# Editing a nanobody against a DUF2384 protein

An arginine sits amid the helices of this binding site, with leucines nearby and a second arginine about one turn along. It belongs to a DUF2384 domain-containing protein from Alginatibacterium sediminis, and the sequence used may be just one domain.

Target sequence: MSTLPGAEQEQRKMVIAGFKAVNKIMFNWGCSKPQIQSILAIPEDVYSEFISNADSIALNSEQIERLSHILNIHRALRLKFYNQENVSGFMSLENHNPPFEGHKPLDFISGGSLADLSNVASWLDVNPSEYLA

The binder was a nanobody of 119 residues.

Starting design: QVQLVESGGGLVQPGGSLRLSCAASGSASYIYYMGWYRQAPGEQRESVASMVYTSRTNYADSVKGRFTISRDNAKNTVALQMNSLKPEDTAVYYCHASDILNDDIGDYWGQGTQVTVSS

Structure prediction before any mutation:
Amino acid sequence: MSTLPGAEQEQRKMVIAGFKAVNKIMFNWGCSKPQIQSILAIPEDVYSEFISNADSIALNSEQIERLSHILNIHRALRLKFYNQENVSGFMSLENHNPPFEGHKPLDFISGGSLADLSNVASWLDVNPSEYLA
Amino acid sequence: QVQLVESGGGLVQPGGSLRLSCAASGSASYIYYMGWYRQAPGEQRESVASMVYTSRTNYADSVKGRFTISRDNAKNTVALQMNSLKPEDTAVYYCHASDILNDDIGDYWGQGTQVTVSS
């Protein structure tokens, strides 16, 4: 089923929608374009193609996994905070709880490591009460 | 837009097993997260197990090795296989999902299903 043209087209629509959402989320966190590219592992030319034709973007499985981590971080924040300023601000504010220990959560993922991104997403997903702003 | 219906809760002896199921229905939105939370009386609701649309799973430390989450994409259904159940697993279990529809993101909860582990 996943190899049929209809199923492949539906998966592409999901990836496009996810990328559009993630790009908006990351801008709201205060990410620069280079930071978005590094965190999502998306080359500059691929990112520029999205800006000119968002419906044509194609991502590999690792890039799609990175999208899912951003979506999951944002979801976890929405469960914790009912105030959009806190949802957007958490990533850019110093946080003294483990694992952040005085650093911004955004600093932890800005190096482009999939493992660091995955760890932050997991920590927020299972331990939302430990990440007070 | 999305409706979640849980099933499979009940009463079981310590060491027993239960399988919870959650079916998602609704408009043509893209569900990117499905998972299970639980809440015991007087406690905060806590994450138990989850899947994101890349099939990445995540588990609370207290259930690792005993619980397994799985997803049937054809039916848009998530299941939680709970083995080696303990009295401390007693709680109301809630299905949770998040979707994207156009530029909007939505969060949805089921009404919950009771799991009681008792001799």

Every structure and outcome here was computed, with no laboratory measurement behind it. Numbering runs sequentially along each chain, without an antibody scheme.

That arginine, the target's R75, began in contact with the binder's Y33, Y37 and S98. At each step, a script edited the baseline, meaning the best design so far, and the result was compared with it.

## Step 1: T54V

The predicted binding verdict on T54V was no real change. The binder's T54, in CDR2, had no consistent contact with the target. Valine, similar in size but without the hydroxyl, rested against the target's Q11. Small hydrophobic contacts came and went elsewhere, and the baseline kept threonine.

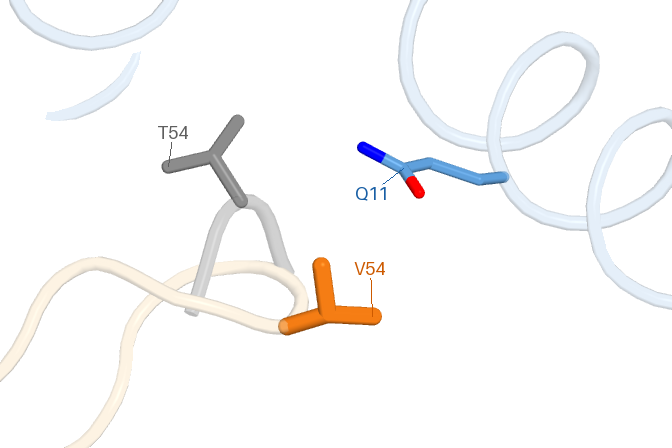
T54V beside the target's Q11, with the old binder overlaid on the new pose, the old side chain gray, the new one orange and target residues blue. Here and below, any dashes link polar atoms that lie close in one sampled model; only those that persist from model to model count as bonds in the text.

## Step 2: Y59F

Under Y59F, the modelled interaction with the target was essentially unaffected. This CDR2 tyrosine only grazed the target's V126, and phenylalanine made no lasting contact. The hydroxyl appeared to matter little at the edge of the site, and the edit was not kept.

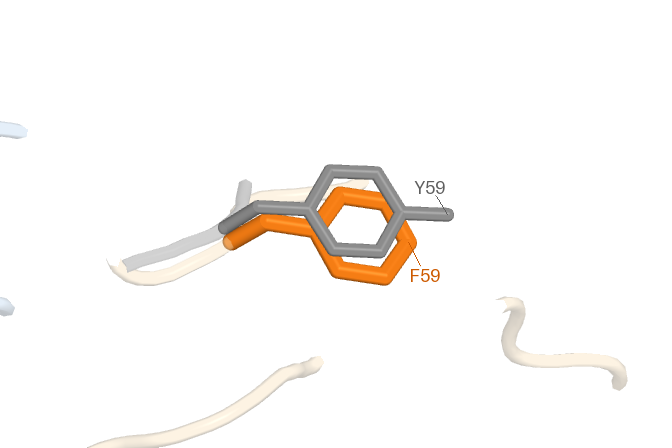
Y59F, with no target residue near enough to draw.

## Step 3: Y33F

The Y33F variant's predicted engagement with the target held steady. Both rings lay against the target's N72 and R75, suggesting that this CDR1 position worked through its flat aromatic face and could spare the hydroxyl. Y33 stayed in the baseline.

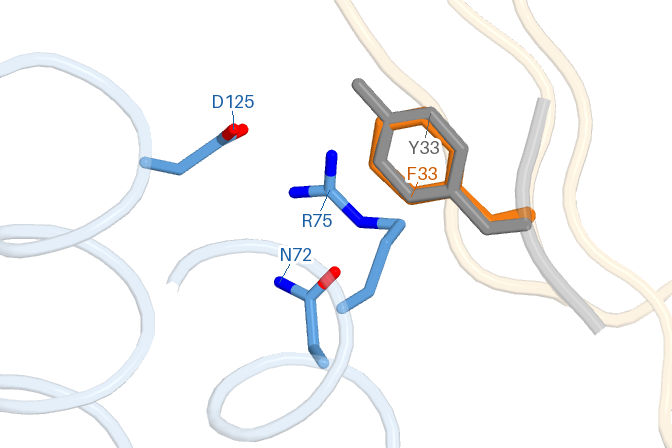
Y33F with the target's N72, R75 and D125.

## Step 4: Y33K

Predicted binding was far worse with Y33K. Lysine hydrogen-bonded to the target's N72 and formed a salt bridge with D125, but it also put a positive charge near R75, where the ring had been. The pose shifted, and the binder's Y30 left the target's K13 and A17. Repulsion and the missing ring probably outweighed the salt bridge, and the edit was dropped.

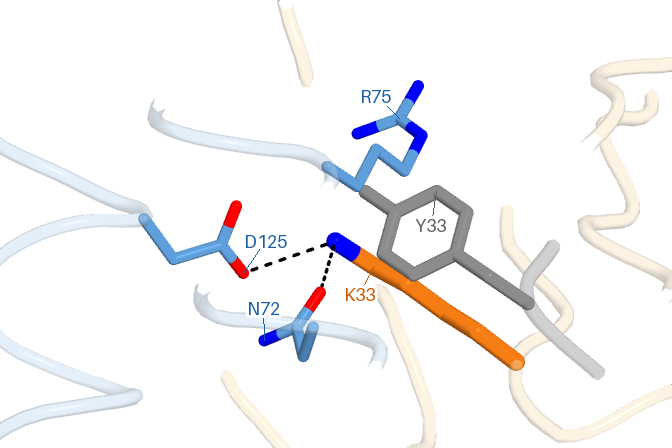
Y33K with the target's N72, R75 and D125.

## Step 5: I105D

Under I105D, the computed interaction was strongly disfavoured. The CDR3 isoleucine had leaned on the target's R78. Aspartate formed a salt bridge with that arginine and a hydrogen bond to H74, yet the pose moved and the binder's Y37 lost the target's L79. An arginine has a long hydrocarbon stem, and covering it may have been worth more than pairing with its charge, which the binder's D107 already did. I105 was retained.

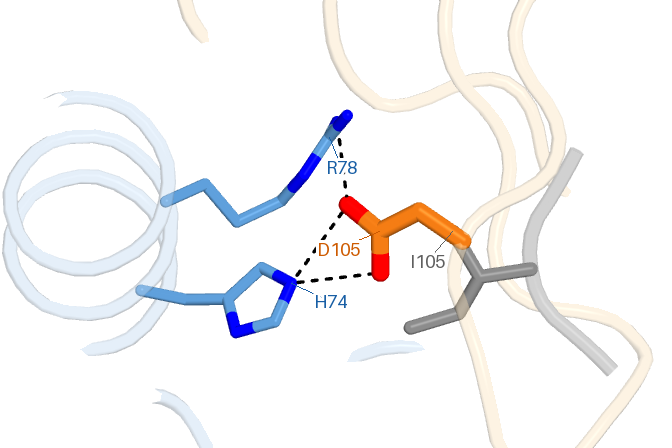
I105D with the target's H74 and R78, the old binder overlaid on the new pose.

## Step 6: Y32R

The Y32R variant's predicted engagement fell sharply. In CDR1, Y32 had touched the target's L71 and hydrogen-bonded to R78. With arginine, the binder could not be placed reliably, so there were no new contacts to interpret. A positive charge plausibly sat poorly near the target's arginines. The baseline was unchanged.

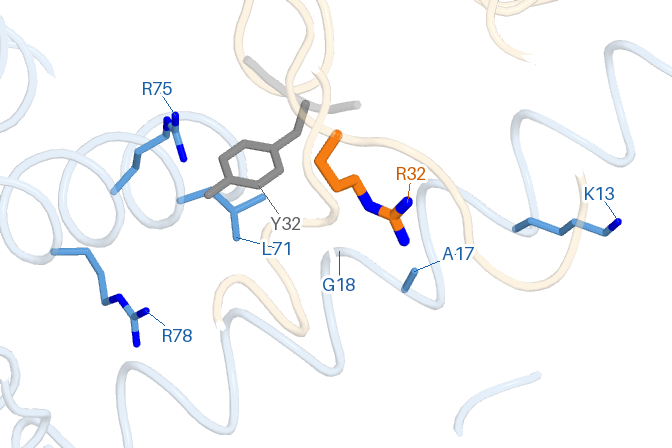
Y32R with the target's K13, A17, G18, L71, R75 and R78.

## Step 7: V52W

For V52W, the verdict was better predicted binding. The small CDR2 valine had touched the target's S68 and N72. Tryptophan kept N72 and reached H69, A121 and D125, while the binder's N58 gained a hydrogen bond to the backbone of the target's S122.

The broad ring seemed to bridge two helical stretches of the target, which may have more than repaid the lost salt bridge between the binder's R56 and the target's E65. V52W entered the baseline.

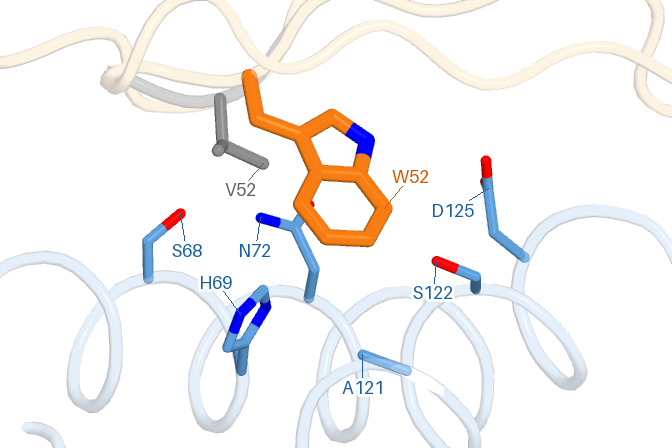
V52W with the target's S68, H69, N72, A121, S122 and D125.

## Step 8: S98N

With S98N, the modelled interaction was heavily disfavoured. Serine and asparagine both touched the target's R75 from CDR3, so the direct contact explained little. Elsewhere, the binder's Y32 lost the target's N72 and R78, and its S50 lost a hydrogen bond to D125. The larger side chain may have crowded the interface, and serine stayed.

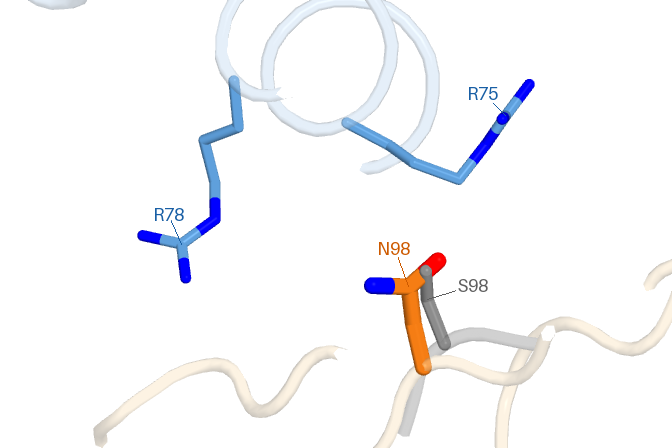
S98N with the target's R75 and R78.

## Step 9: R56Q

The R56Q variant was predicted to engage the target about as well as the baseline. This CDR2 arginine had lain against the target's H69 and hydrogen-bonded to S118 and S122. Glutamine only brushed those residues and E65, while the binder's Y33 gained a hydrogen bond to the target's D125. The arginine's bonds looked dispensable, but with nothing gained overall, R56 remained.

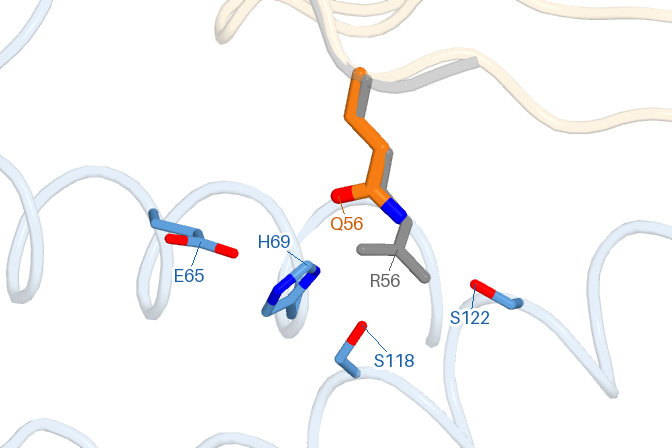
R56Q with the target's E65, H69, S118 and S122.

## Step 10: N58T

Predicted binding worsened with N58T. In CDR2, N58 had rested on the target's S122 and hydrogen-bonded to both its backbone and D125. Threonine kept only the D125 bond, and the binder's W52 lost contact with the target's A121 and D125. The shorter, branched side chain apparently could not reach both partners, and it was not adopted.

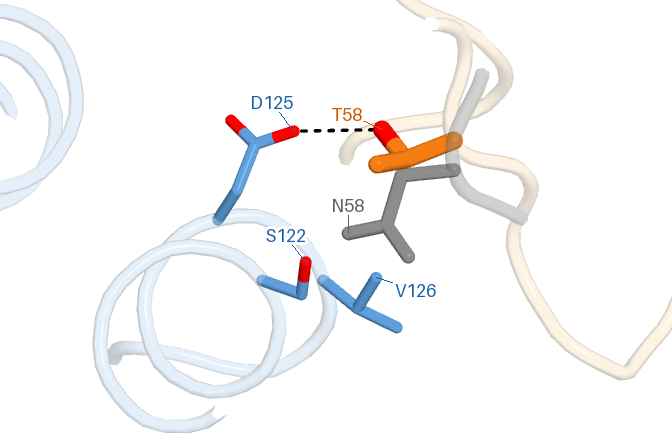
N58T with the target's S122, D125 and V126.

## Step 11: N58D

Under N58D, the computed interaction was also disfavoured. Aspartate has nearly the shape of asparagine, but it held no stable contact with the target, and the binder's S50 lost its bond to the target's D125. Swapping the amide for a carboxylate removed a hydrogen-bond donor and brought a negative charge near D125, and both likely hurt. The baseline kept N58.

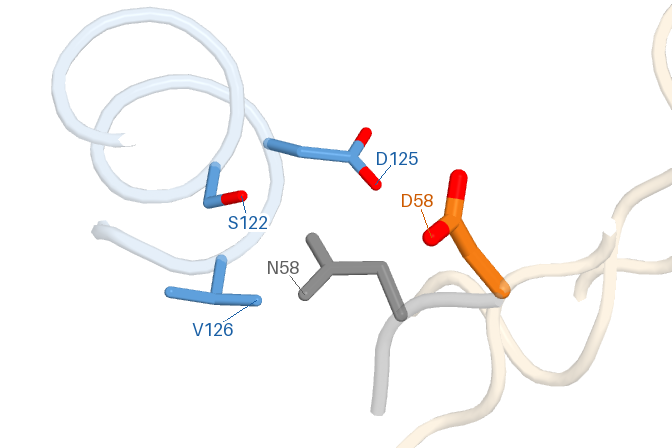
N58D with the target's S122, D125 and V126.

## Step 12: S98D

The S98D variant's predicted engagement dropped steeply. Like serine, aspartate touched the target's R75, but it formed no salt bridge despite the opposite charge. The binder's Y32 and S50 lost the same contacts as with S98N. Since the neutral and acidic replacements fared alike, size seemed a likelier cause than charge. S98 was retained.

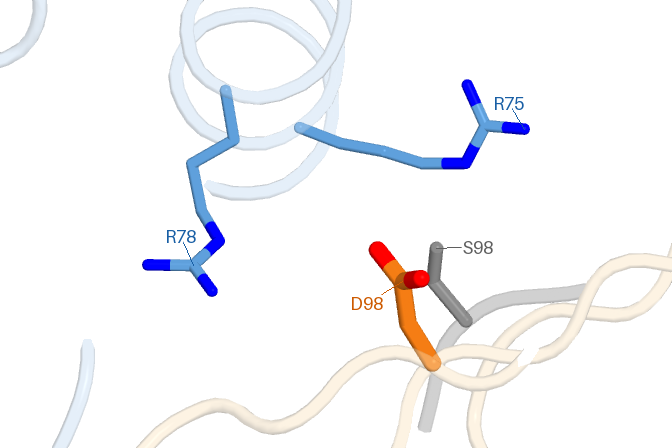
S98D with the target's R75 and R78.

## Step 13: Y30S

The verdict on Y30S was steady predicted binding. The CDR1 tyrosine had covered the target's K13, M14 and A17, whereas serine only skimmed M14. The binder's Y32 picked up M14, perhaps compensating in part. An extensive-looking contact thus seemed to contribute little, though the baseline kept Y30.

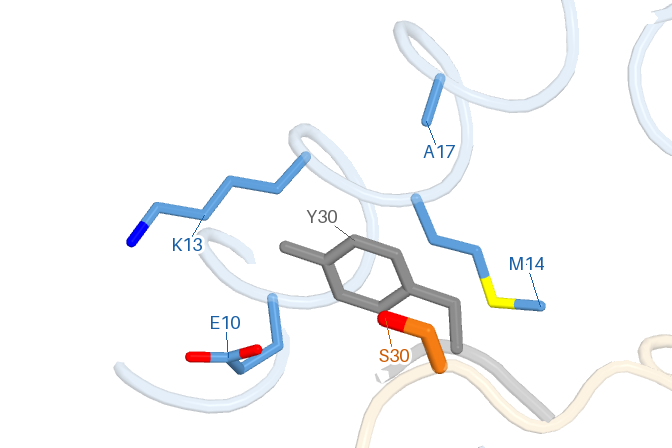
Y30S with the target's E10, K13, M14 and A17.

## Step 14: Y32F

Under Y32F, the predicted interaction was favoured. Removing the hydroxyl ended the hydrogen bond to the target's R78, but the ring kept L71 and N72 and added R75. The binder's I100 reached the target's M14 and G18, and its R56 regained the salt bridge with E65.

Without a hydroxyl to accommodate, the ring may have settled more snugly against the helix. Together with Y32R, this suggested a preference for a nonpolar ring here. Y32F joined V52W in the baseline.

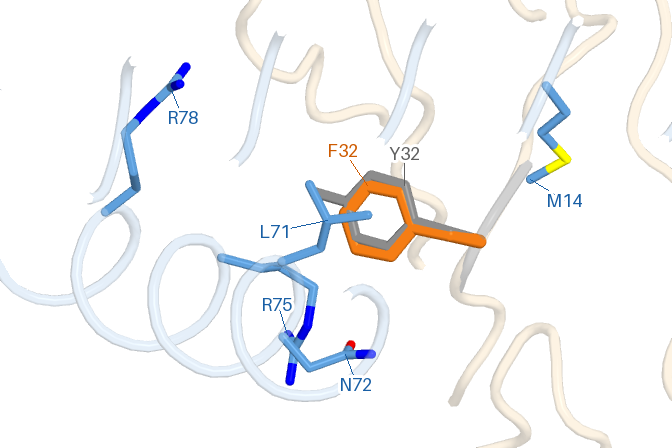
Y32F with the target's M14, L71, N72, R75 and R78.

## Step 15: W52Y

The W52Y variant's modelled engagement stayed about level. Tryptophan had spanned the target's H69, N72, A121, S122 and D125. Tyrosine kept N72 and hydrogen-bonded to D125, while the binder's N58 lost its own bond to that aspartate. A smaller aromatic with a polar tip apparently served about as well, and the baseline kept W52.

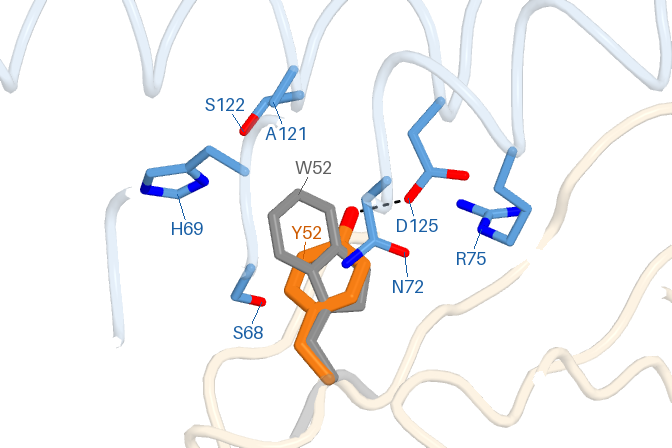
W52Y with the target's S68, H69, N72, R75, A121, S122 and D125.

## The final design: V52W/Y32F

The best design carried V52W/Y32F. Its predicted binding was far better than that of the starting nanobody, and its interface was modelled with confidence.

Final sequence: QVQLVESGGGLVQPGGSLRLSCAASGSASYIFYMGWYRQAPGEQRESVASMWYTSRTNYADSVKGRFTISRDNAKNTVALQMNSLKPEDTAVYYCHASDILNDDIGDYWGQGTQVTVSS

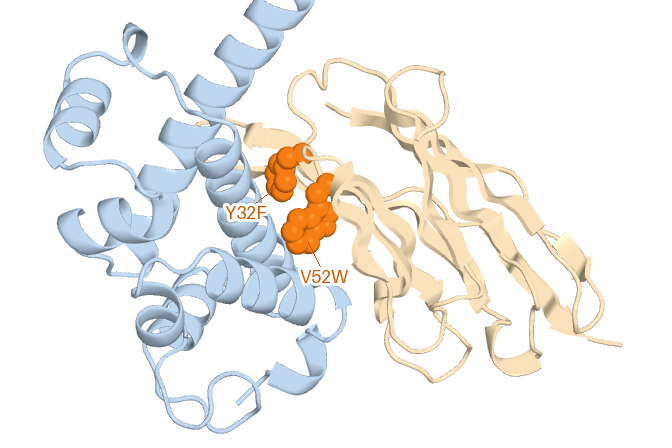
The final complex, with the target pale blue, the binder pale orange and the side chains that differ from the start as orange spheres.

## What this target wants

The predictions favoured aromatic rings along the target's helix bearing L71, N72 and R75. On the binder, that meant phenylalanine at 32, tyrosine or phenylalanine at 33, and tryptophan or tyrosine at 52, reaching toward the target's D125.

They also favoured a small serine at 98 beside the target's R75, a hydrophobic isoleucine at 105 against R78, and asparagine at 58 to bond with S122 and D125. Binder positions 30, 54, 56 and 59 tolerated the one replacement tried at each. Y37, H96 and W109 contacted the target's L79 and D107 paired with R78, but these binder residues were never edited, so their importance remained untested.

The predictions argued against positive charge at binder positions 32 and 33, aspartate at 58 or 105, threonine at 58, and extra bulk at 98. Where an edit traded a ring or a hydrophobic side chain for a salt bridge, predicted binding fell sharply.